Researcher: The target is the bacterial large ribosomal subunit protein uL18, which binds 5S ribosomal RNA. The starting binder is a nanobody of 118 residues, and both chains are numbered sequentially as shown.

Target: MSTRLIKKNRSKKKLDYDQHVVVVYRSNKNIVAQLIEPKTKKTLATANSYQEKGTKIERSTKVGLKMADIIKKKKITKVLFDRNGYLYHGRVKALAESIRENNVNI

Starting nanobody: QVQLVESGGGLVQAGGSLRLSCAASGSSISNYFMGWYRQAPGKQRDFLAVIGSTGNIFYADSVKGRFTISRDNAKNTAYLQMNSLKVEDTAVYYCAAEDIDDPGERYWGQGTQVTVSS

Modelled complex:
């Protein structure tokens, strides 16, 4: 495989991930969602549960609501959800479902 | 930085209604989450409601159906309509603002007293 073709395939692979991404980080006590611009890898916004009250599910739902509001305010229409290796249940599911319930396509 | 002043508190009979206002200055609230909290003597500050800049709303279960949060960005003001008030709603009510782009900075007003008598 030529060096040029390898470099071109890496560049094409970067272009395949040119949509905005919501990445989840979960600890025992908290959940964080970050909105990432793939081309620059810049963190555009963060929503977290650190100062949210309620059950872990309720706090995750509020994080999702805040992230959806951020995405809509920035006029972003397509977003990938990156569960970051966590299973899609519990707090991660509550966050993602809240984003969808607040009219963001993920 | 945004500054917040709550108003509209007072004494009201149980079953009555009040509308709280949170007037903001120093910055437009158009880029802020706006929230309402309350604190009774000897208790922790409790979350009540939050409204996002695009109108997404979340209520605590204890007030859902009785309280309505709203915002008017043109007046740079957030509101809490409180209906069917109970003696248990007696507290100091606080407005909060959180920058949509920096959720680590939450700004608070000084609070307004709401007292519900039987």
């Amino acid at each position: 495989m030529s060096t040029r073709l390898i470099k071109k395939n890496r560049s094409k692979k970067k272009l395949d991930y040119d949509q905005h991404v919501v990445v989840v980080y979960r600890s025992n006590k908290n959940i964080v969602a970050q909105l990432i611009e793939p081309k620059t890898k810049k963190t555009l916004a963060t929503a977290n549960s650190y100062q949210e009250k309620g059950t872990k599910i309720e706090r995750s739902t509020k994080v999702g609501l805040k992230m959806a509001d951020i995405i809509k305010k920035k006029k972003i229409t397509k977003v990938l959800f990156d569960r970051n290796g966590y299973l899609y249940h519990g707090r991660v599911k509550a966050l993602a479902e809240s984003i969808r319930e607040n009219n963001v396509n993920i | 930085q945004v500054q917040l002043v709550e108003s509209g508190g007072g004494l009201v009979q149980a079953g009555g209604s009040l509308r709280l206002s949170c007037a903001a200055s120093g910055s437009s609230i158009s880029n802020y989450f706006m929230g309402w909290y309350r604190q009774a003597p000897g208790k922790q500050r409790d979350f009540l409601a939050v409204i996002g800049s695009t109108g997404n709303i979340f209520y605590a279960d204890s007030v859902k159906g009785r309280f309505t949060i709203s915002r008017d960005n043109a007046k740079n003001t957030a509101y809490l309509q409180m209906n069917s008030l109970k003696v248990e709603d007696t507290a100091v009510y606080y407005c909060a603002a959180e920058d949509i782009d920096d959720p680590g900075e939450r700004y608070w007003g000084q609070g307004t007293q709401v007292t519900v008598s039987s």

What does the site look like?

Modeller: It is mostly helical and rich in charge. Target residues Glu58, Thr61, Lys62, Leu65, Lys66, Ala68, Asp69, Ile70, Lys72, Lys73 and Asn102 lie in helices, Thr46 and Asn48 in strands, and Gln51, Glu52 and Lys53 in a loop. Lysines dominate, with a small nonpolar patch around Leu65 and Ala68. In the starting model, the binder's CDR2 lies along the helix from Thr61 to Lys72, CDR1 reaches Lys66, Asp69 and Lys73, and CDR3 spans Lys66, Lys73 and the Gln51-Glu52 loop. All of this, the structures and the changes in binding alike, is calculated; nothing has been tested at the bench.

Researcher: Start with G55K. Gly55 of the binder is in CDR2 and only grazes the target's Asp69. Is the G55K candidate expected to keep, gain or lose binding?

Modeller: It is predicted to keep binding about as it was, so the starting design remains the baseline. Lys55 still makes only marginal contact with Asp69. Opposite charges could attract here, but the model shows no salt bridge, which probably explains the small effect.

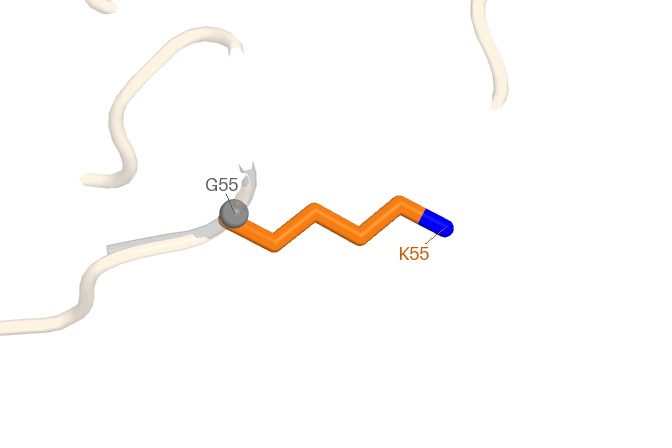
Close-up of G55K, with the old side chain in gray and the new one in orange; target residues would be blue, but none is close enough to be drawn. These views use one predicted model apiece and draw its polar contacts as dashes; only those that persist from model to model count as bonds in the text.

Researcher: Next, S30D in CDR1. The backbone of Ser30 hydrogen-bonds to the target's Lys73. Will the target be bound less tightly after this mutation?

Modeller: No, more tightly, according to the prediction, by a plain margin. Asp30 keeps the backbone hydrogen bond and adds a salt bridge with Lys73. Elsewhere, the backbone of Gly104 gains a hydrogen bond to Gln51, while Ile100 loses its packing against Asp69 and Ile70. The likely reason is charge: an acidic side chain suits a lysine. S30D is carried into the baseline.

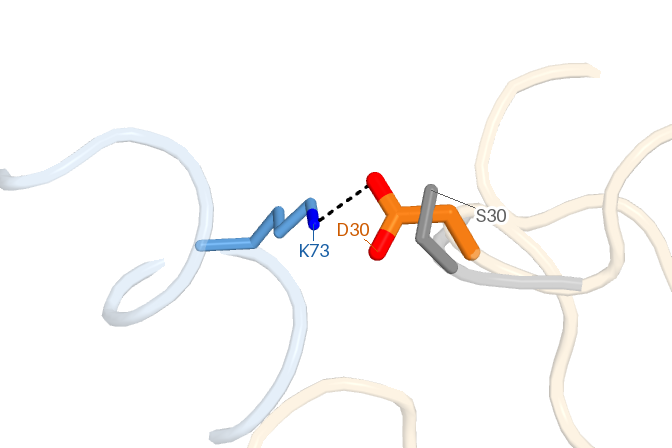
Close-up of S30D beside the target's Lys73.

Researcher: Now consider R106Y in CDR3. Arg106 hydrogen-bonds through its side chain to the backbone of Gln51 and forms a salt bridge with Glu52, though it also sits near Lys66, a like charge. Does the mutation raise, lower or preserve binding?

Modeller: It is predicted to lower it, and by a lot. The model finds no reliable placement for this candidate, so there are no new contacts to read. Tyrosine cannot replace arginine's charge opposite Glu52, which may contribute, but that alone hardly accounts for so large a drop. The baseline stays as it was.

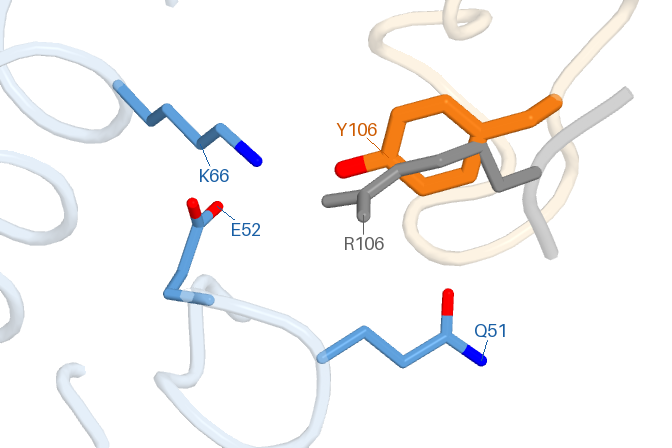
Close-up of R106Y, with the target's Gln51, Glu52 and Lys66.

Researcher: Three mutations together: S53D + N56Y + G104F. In CDR2, Ser53 hydrogen-bonds to Asp69 through both backbone and side chain. Asn56, also in CDR2, hydrogen-bonds through its side chain to the backbone of Leu65 and to Lys72, and packs against Leu65, Asp69 and Asn102. In CDR3, the backbone of Gly104 hydrogen-bonds to Gln51. Is this candidate expected to keep, gain or lose binding?

Modeller: It is expected to lose binding, by a large margin, and the baseline is unchanged. Again the predicted complex is too uncertain to show what the new residues touch. Asp53 would bring a negative charge towards Asp69, a plausible problem, but with three changes at once the blame cannot be assigned.

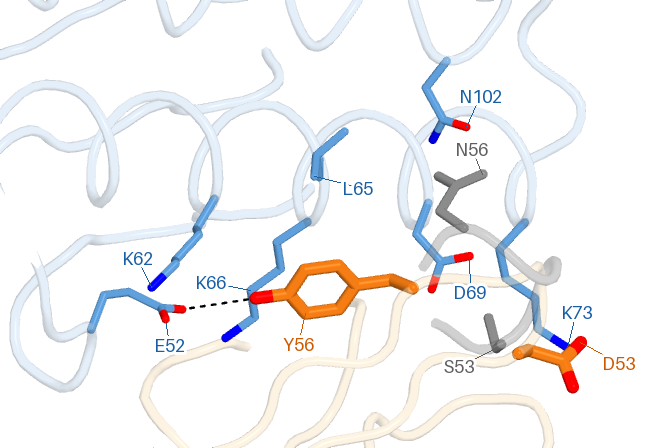
Close-up of S53D and N56Y, with target residues including Lys62, Leu65, Asp69 and Asn102.

Researcher: Another triple, N31L + N56F + G104S. Asn31 in CDR1 has only slight contact with Lys73; Asn56 and Gly104 have the contacts just described. Will the target be bound less tightly?

Modeller: Yes, much less tightly, by prediction. No dependable arrangement emerges here either, so the contacts cannot explain the result or say which mutation matters most. The baseline does not change.

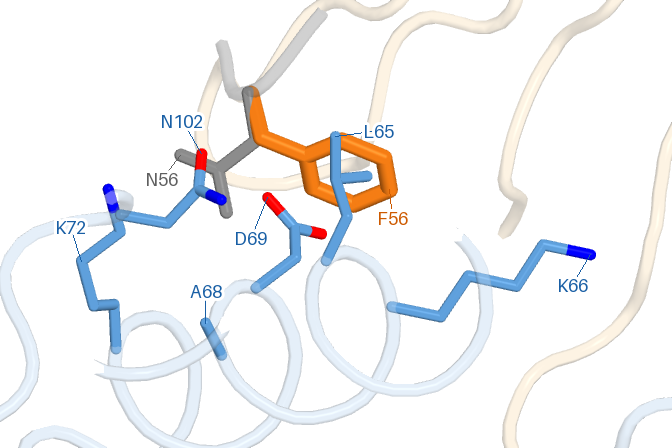
Close-up of N56F laid onto the earlier design's pose, near the target's Leu65, Ala68, Asp69, Lys72 and Asn102.

Researcher: Then take Ser53 alone, with its two kinds of hydrogen bond to Asp69. Consider S53N. Does it raise, lower or preserve binding?

Modeller: The prediction is that it lowers binding greatly, so Ser53 stays in the baseline. The model has no trustworthy pose for Asn53. Asparagine can also hydrogen-bond, so polarity is not the obvious issue; its larger size may be, if space beside Asp69 is tight.

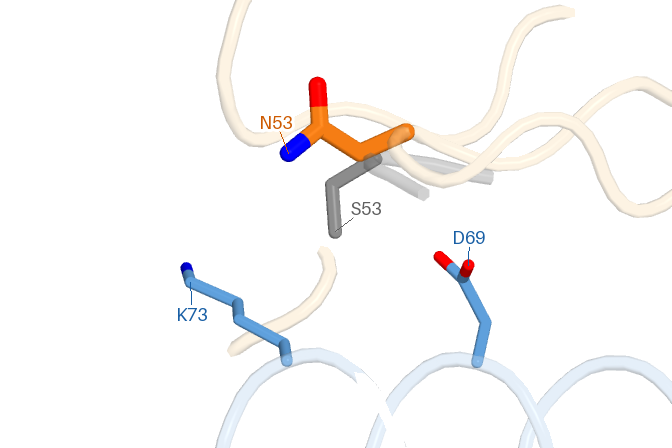
Close-up of S53N near the target's Asp69 and Lys73.

Researcher: G52E is one position earlier in CDR2. Gly52 makes only minor contact with Asp69. Is the candidate expected to keep, gain or lose binding?

Modeller: It is expected to lose binding, again by a large margin, and it is set aside. The predicted placement is unreliable. A plausible reason is that glutamate brings both bulk and a negative charge to a spot near Asp69, which is negative too.

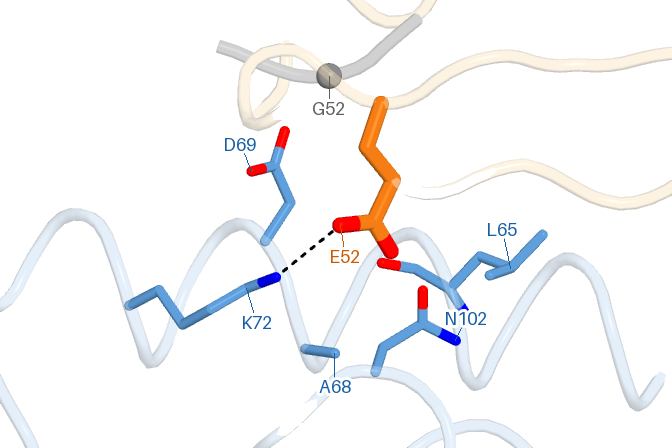
Close-up of G52E, with target residues including Leu65, Asp69 and Lys72.

Researcher: Back to position 56, now on its own: N56L. Asn56 offers hydrogen bonds to the Leu65 backbone and to Lys72, plus packing on Leu65, Asp69 and Asn102. Will the target be bound less tightly without that polar side chain?

Modeller: No, far more tightly, the model predicts. Leu56 gives up the hydrogen bonds but packs against Leu65, Ala68, Asp69, Lys72 and Asn102. The backbone of Arg45, in the framework, also gains a hydrogen bond to Lys53. The likely gain comes from a nonpolar side chain meeting the nonpolar patch at Leu65 and Ala68. N56L joins S30D in the baseline.

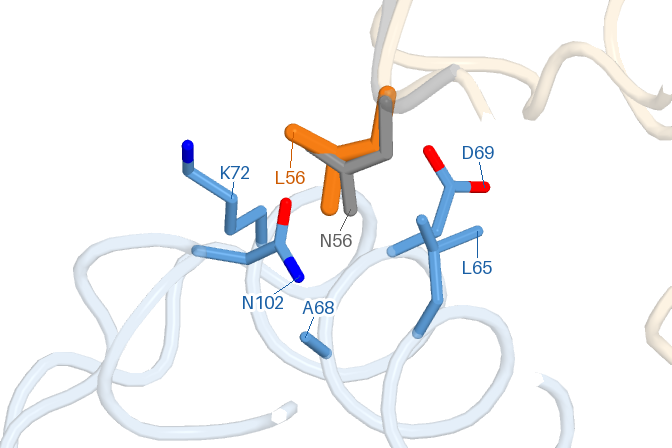
Close-up of N56L against the target's Leu65, Ala68, Asp69, Lys72 and Asn102.

Researcher: With that baseline, consider F58L, still in CDR2. Phe58 packs on Thr61, Lys62 and Leu65. Does the mutation raise, lower or preserve binding?

Modeller: It is predicted to preserve it, roughly, so Phe58 stays for now. Leu58 packs only on Lys62. Tyr37 gains a hydrogen bond to Lys62, but Arg106 comes near that same lysine, a like charge, and the Arg45 hydrogen bond disappears. These gains and losses may simply offset one another.

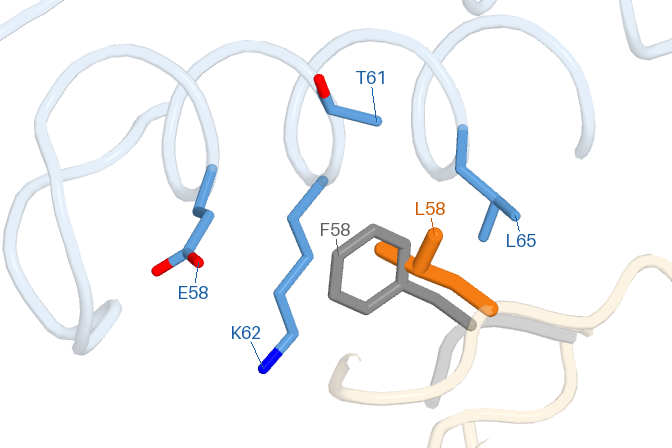
Close-up of F58L, with the target's Glu58, Thr61, Lys62 and Leu65.

Researcher: R106Y can be asked again, now that Leu56 is in place. Arg106 still has its hydrogen bond to the Gln51 backbone, its salt bridge with Glu52 and its awkward closeness to Lys66. Is the candidate expected to keep, gain or lose binding this time?

Modeller: It is expected to keep it, at about the baseline's level, and the baseline is retained. Tyr106 now has a modelled position, packing on Gln51 and hydrogen-bonding to Lys66. Ile100 gains packing on Ile70 and loses it on Lys73. Losing the salt bridge may be balanced by removing a positive charge from beside Lys66. The same mutation fared much worse before N56L, so its effect depends on the rest of the binder.

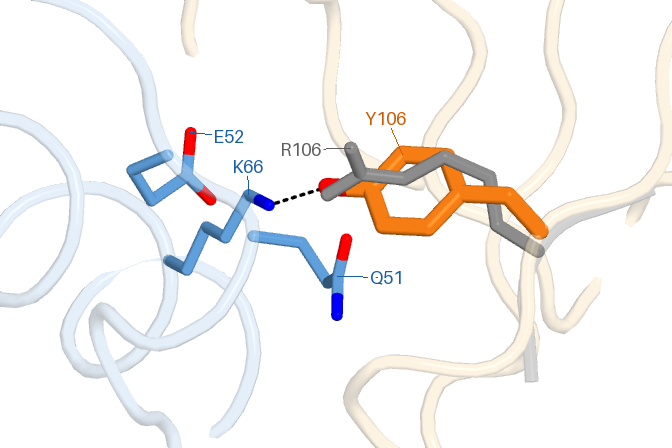
Close-up of R106Y in the Leu56 background, with the target's Gln51, Glu52 and Lys66.

Researcher: D102E is also in CDR3, where Asp102 has no steady contact with the target. Will binding be less tight?

Modeller: No, about equally tight, by prediction. Glu102 has no steady contact either, and it carries the same charge, so little change is unsurprising. The baseline keeps Asp102.

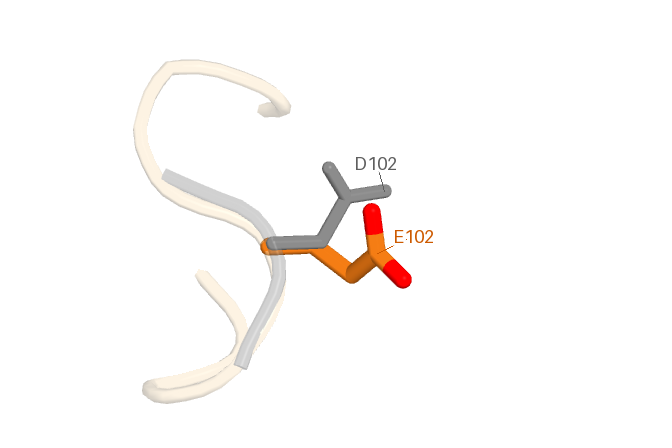
Close-up of D102E, with no target residue close enough to be drawn.

Researcher: Now F58L + D99N + R106Y together. Phe58 packs on Thr61, Lys62 and Leu65; Asp99 in CDR3 has no steady contact; Arg106 pairs with Glu52 and hydrogen-bonds to the Gln51 backbone. Does the combination raise, lower or preserve binding?

Modeller: It is predicted to raise it, plainly though not dramatically. Leu58 covers the same three residues as Phe58 did. Tyr106 packs on Gln51 and hydrogen-bonds to both Glu52 and Lys66. Ile100 gains packing on Ile70, the Arg45 hydrogen bond is lost, and Asn99 still touches nothing steadily. F58L and R106Y each left binding about level when alone, and D99N has not been tried alone, so the credit belongs to the set. All three enter the baseline.

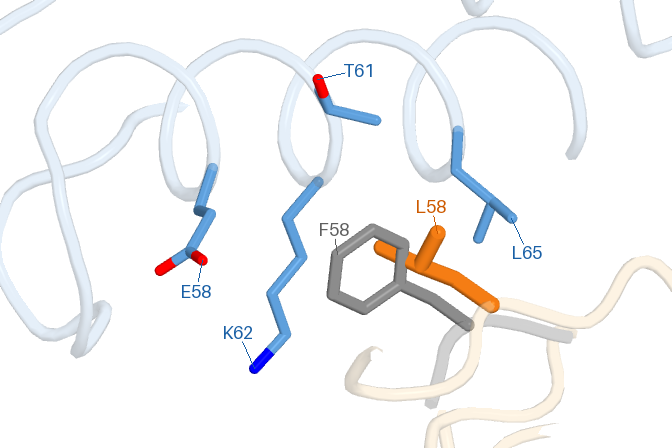
Close-up of F58L from the triple candidate, with the target's Glu58, Thr61, Lys62 and Leu65.

Researcher: Consider D30S + L56F + L58F on that baseline. Asp30 has its backbone hydrogen bond to Lys73, Leu56 packs on Leu65, Ala68, Asp69, Lys72 and Asn102, and Leu58 on Thr61, Lys62 and Leu65. Is binding expected to be kept, gained or lost?

Modeller: Lost, and heavily, in the prediction; the baseline stands. Ser30 keeps the backbone hydrogen bond. Phe56 packs on Leu65, Lys66 and Asp69 but misses Ala68, Lys72 and Asn102, while Phe58 packs only on Lys62. The reduced packing fits the loss, though the three effects cannot be separated.

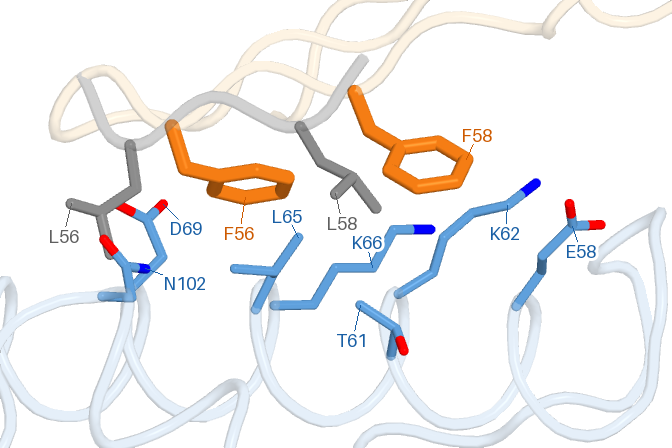
Close-up of L56F and L58F, with target residues including Thr61, Lys62, Leu65, Lys66 and Asp69.

Researcher: L58M changes just one of those positions, where Leu58 packs on Thr61, Lys62 and Leu65. Will the target be bound less tightly?

Modeller: No, about as tightly, by prediction, so Leu58 is kept. Met58 still packs on Thr61 and Lys62, though not on Leu65. It is also nonpolar and of similar size, which probably explains the tolerance.

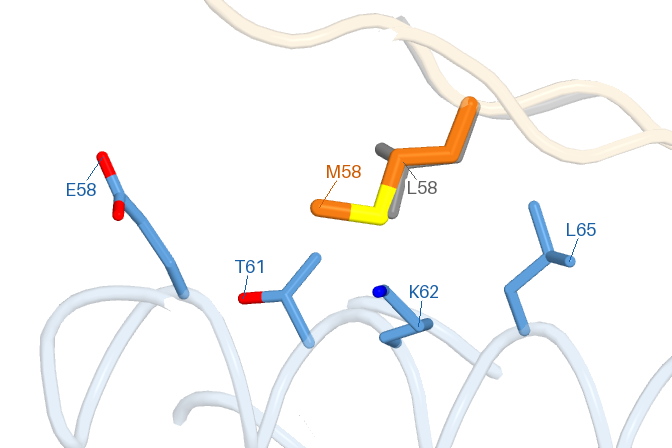
Close-up of L58M, with the target's Glu58, Thr61, Lys62 and Leu65.

Researcher: And L58S, at the same place with the same starting contacts? Does it raise, lower or preserve binding?

Modeller: It is predicted to lower it, by a plain margin, and is not adopted. Ser58 has only a faint contact with Leu65. A small polar side chain probably cannot replace the packing that leucine provides.

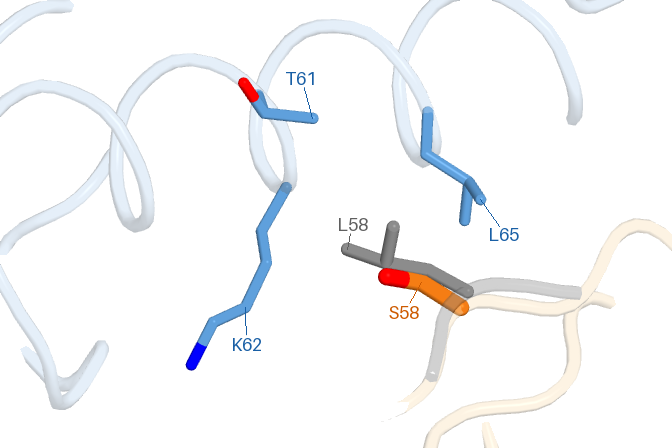
Close-up of L58S, with the target's Thr61, Lys62 and Leu65.

Researcher: P103R moves to CDR3, where Pro103 packs on Thr46. Is this candidate expected to keep, gain or lose binding?

Modeller: It is expected to lose a great deal of binding, so Pro103 remains. Arg103 still packs on Thr46 but lies near Lys66, and Tyr106 loses its hydrogen bonds to Glu52 and Lys66. Two contacts appear, Ser53 packing on Lys73 and an Asp101 salt bridge with Lys74, without rescuing the prediction. Added positive charge near a lysine is the likeliest problem.

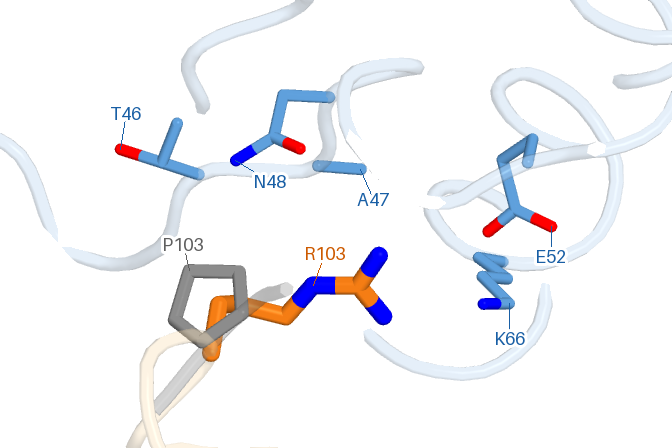
Close-up of P103R, with the target's Thr46, Ala47, Asn48, Glu52 and Lys66.

Researcher: Another triple: G52D + L56V + L58N. Gly52 lightly touches Asp69, while Leu56 and Leu58 supply the CDR2 packing already described. Will the target be bound less tightly?

Modeller: Yes, far less tightly, by prediction, and the baseline holds. No pose is firm enough to interpret. Asp52 adds negative charge near Asp69 and Asn58 is polar where packing matters, so either could hurt, but their shares are unknown.

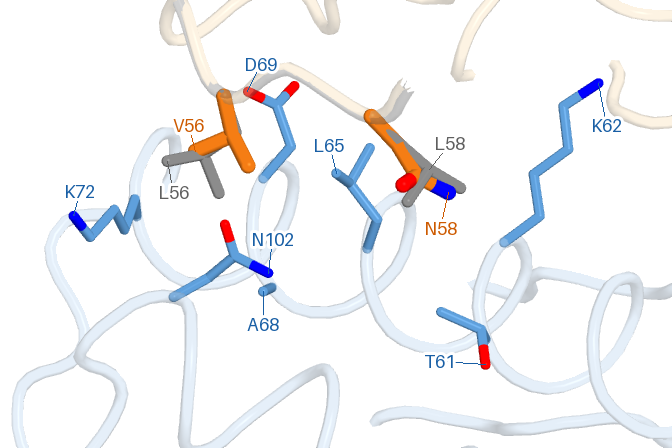
Close-up of L56V and L58N laid onto the earlier design's pose, with target residues including Thr61, Lys62, Leu65 and Ala68.

Researcher: L56F on its own, then. Leu56 packs on Leu65, Ala68, Asp69, Lys72 and Asn102. Does swapping it for phenylalanine raise, lower or preserve binding?

Modeller: The prediction is that it lowers binding severely, and the baseline keeps Leu56. The complex cannot be placed with confidence. Phenylalanine is nonpolar too, so greasiness alone is not enough; its larger, aromatic side chain may fit this spot poorly.

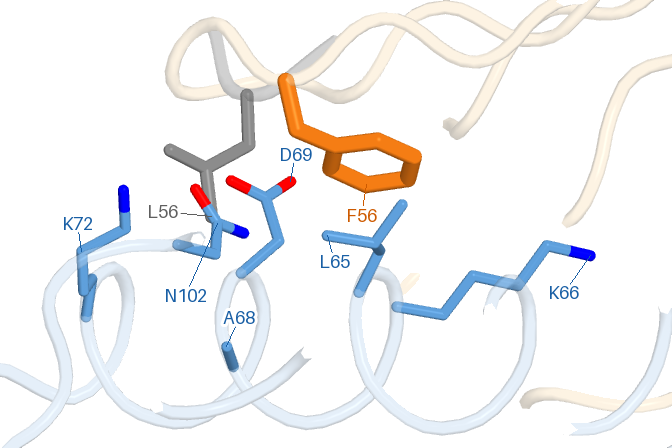
Close-up of L56F, with the target's Leu65, Lys66, Ala68, Asp69, Lys72 and Asn102.

Researcher: So which candidate comes out best overall?

Modeller: The one carrying S30D + N56L + F58L + D99N + R106Y, predicted to bind far better than the starting nanobody. Whether it binds in reality is unknown.

Best design: QVQLVESGGGLVQAGGSLRLSCAASGSSIDNYFMGWYRQAPGKQRDFLAVIGSTGLILYADSVKGRFTISRDNAKNTAYLQMNSLKVEDTAVYYCAAENIDDPGEYYWGQGTQVTVSS

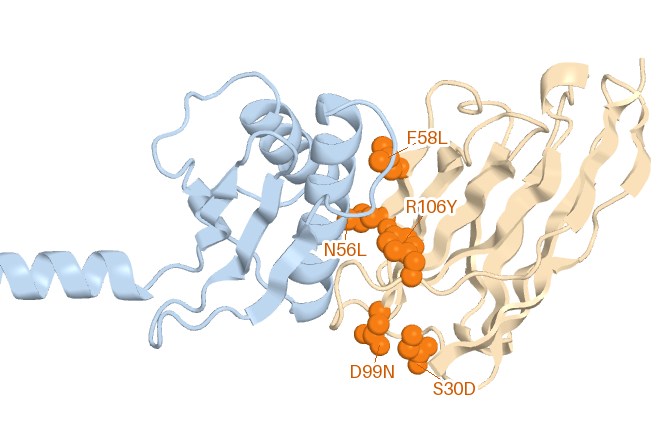
The whole complex, with the target in pale blue, the binder in pale orange and the side chains that differ from the start as orange spheres.

Researcher: What, then, does this target want from a binder?

Modeller: The predictions favor a CDR2 that packs closely on the helix. Position 56 wants leucine, set against Leu65 and Ala68; phenylalanine is strongly disfavored there, even alone. Position 58 wants a nonpolar side chain over Thr61 and Lys62: leucine and methionine serve about equally, and serine is worse. Ser53, hydrogen-bonded to Asp69, is best left alone, as is Gly52, where added acidic side chains go with large predicted losses.

Around the edges, charge matters. Aspartate at position 30 suits Lys73. Position 106 can be tyrosine, reaching Gln51, Glu52 and Lys66, but only with Leu56 present has that looked acceptable. Pro103 should stay, and extra positive charge near Lys66 is best avoided. Thr54, which hydrogen-bonds to Asp69, and Glu98, which forms a salt bridge with Lys66, also appear to carry the interface, though no mutation has tested them. The benefit of D99N remains unresolved, because it appeared only in company.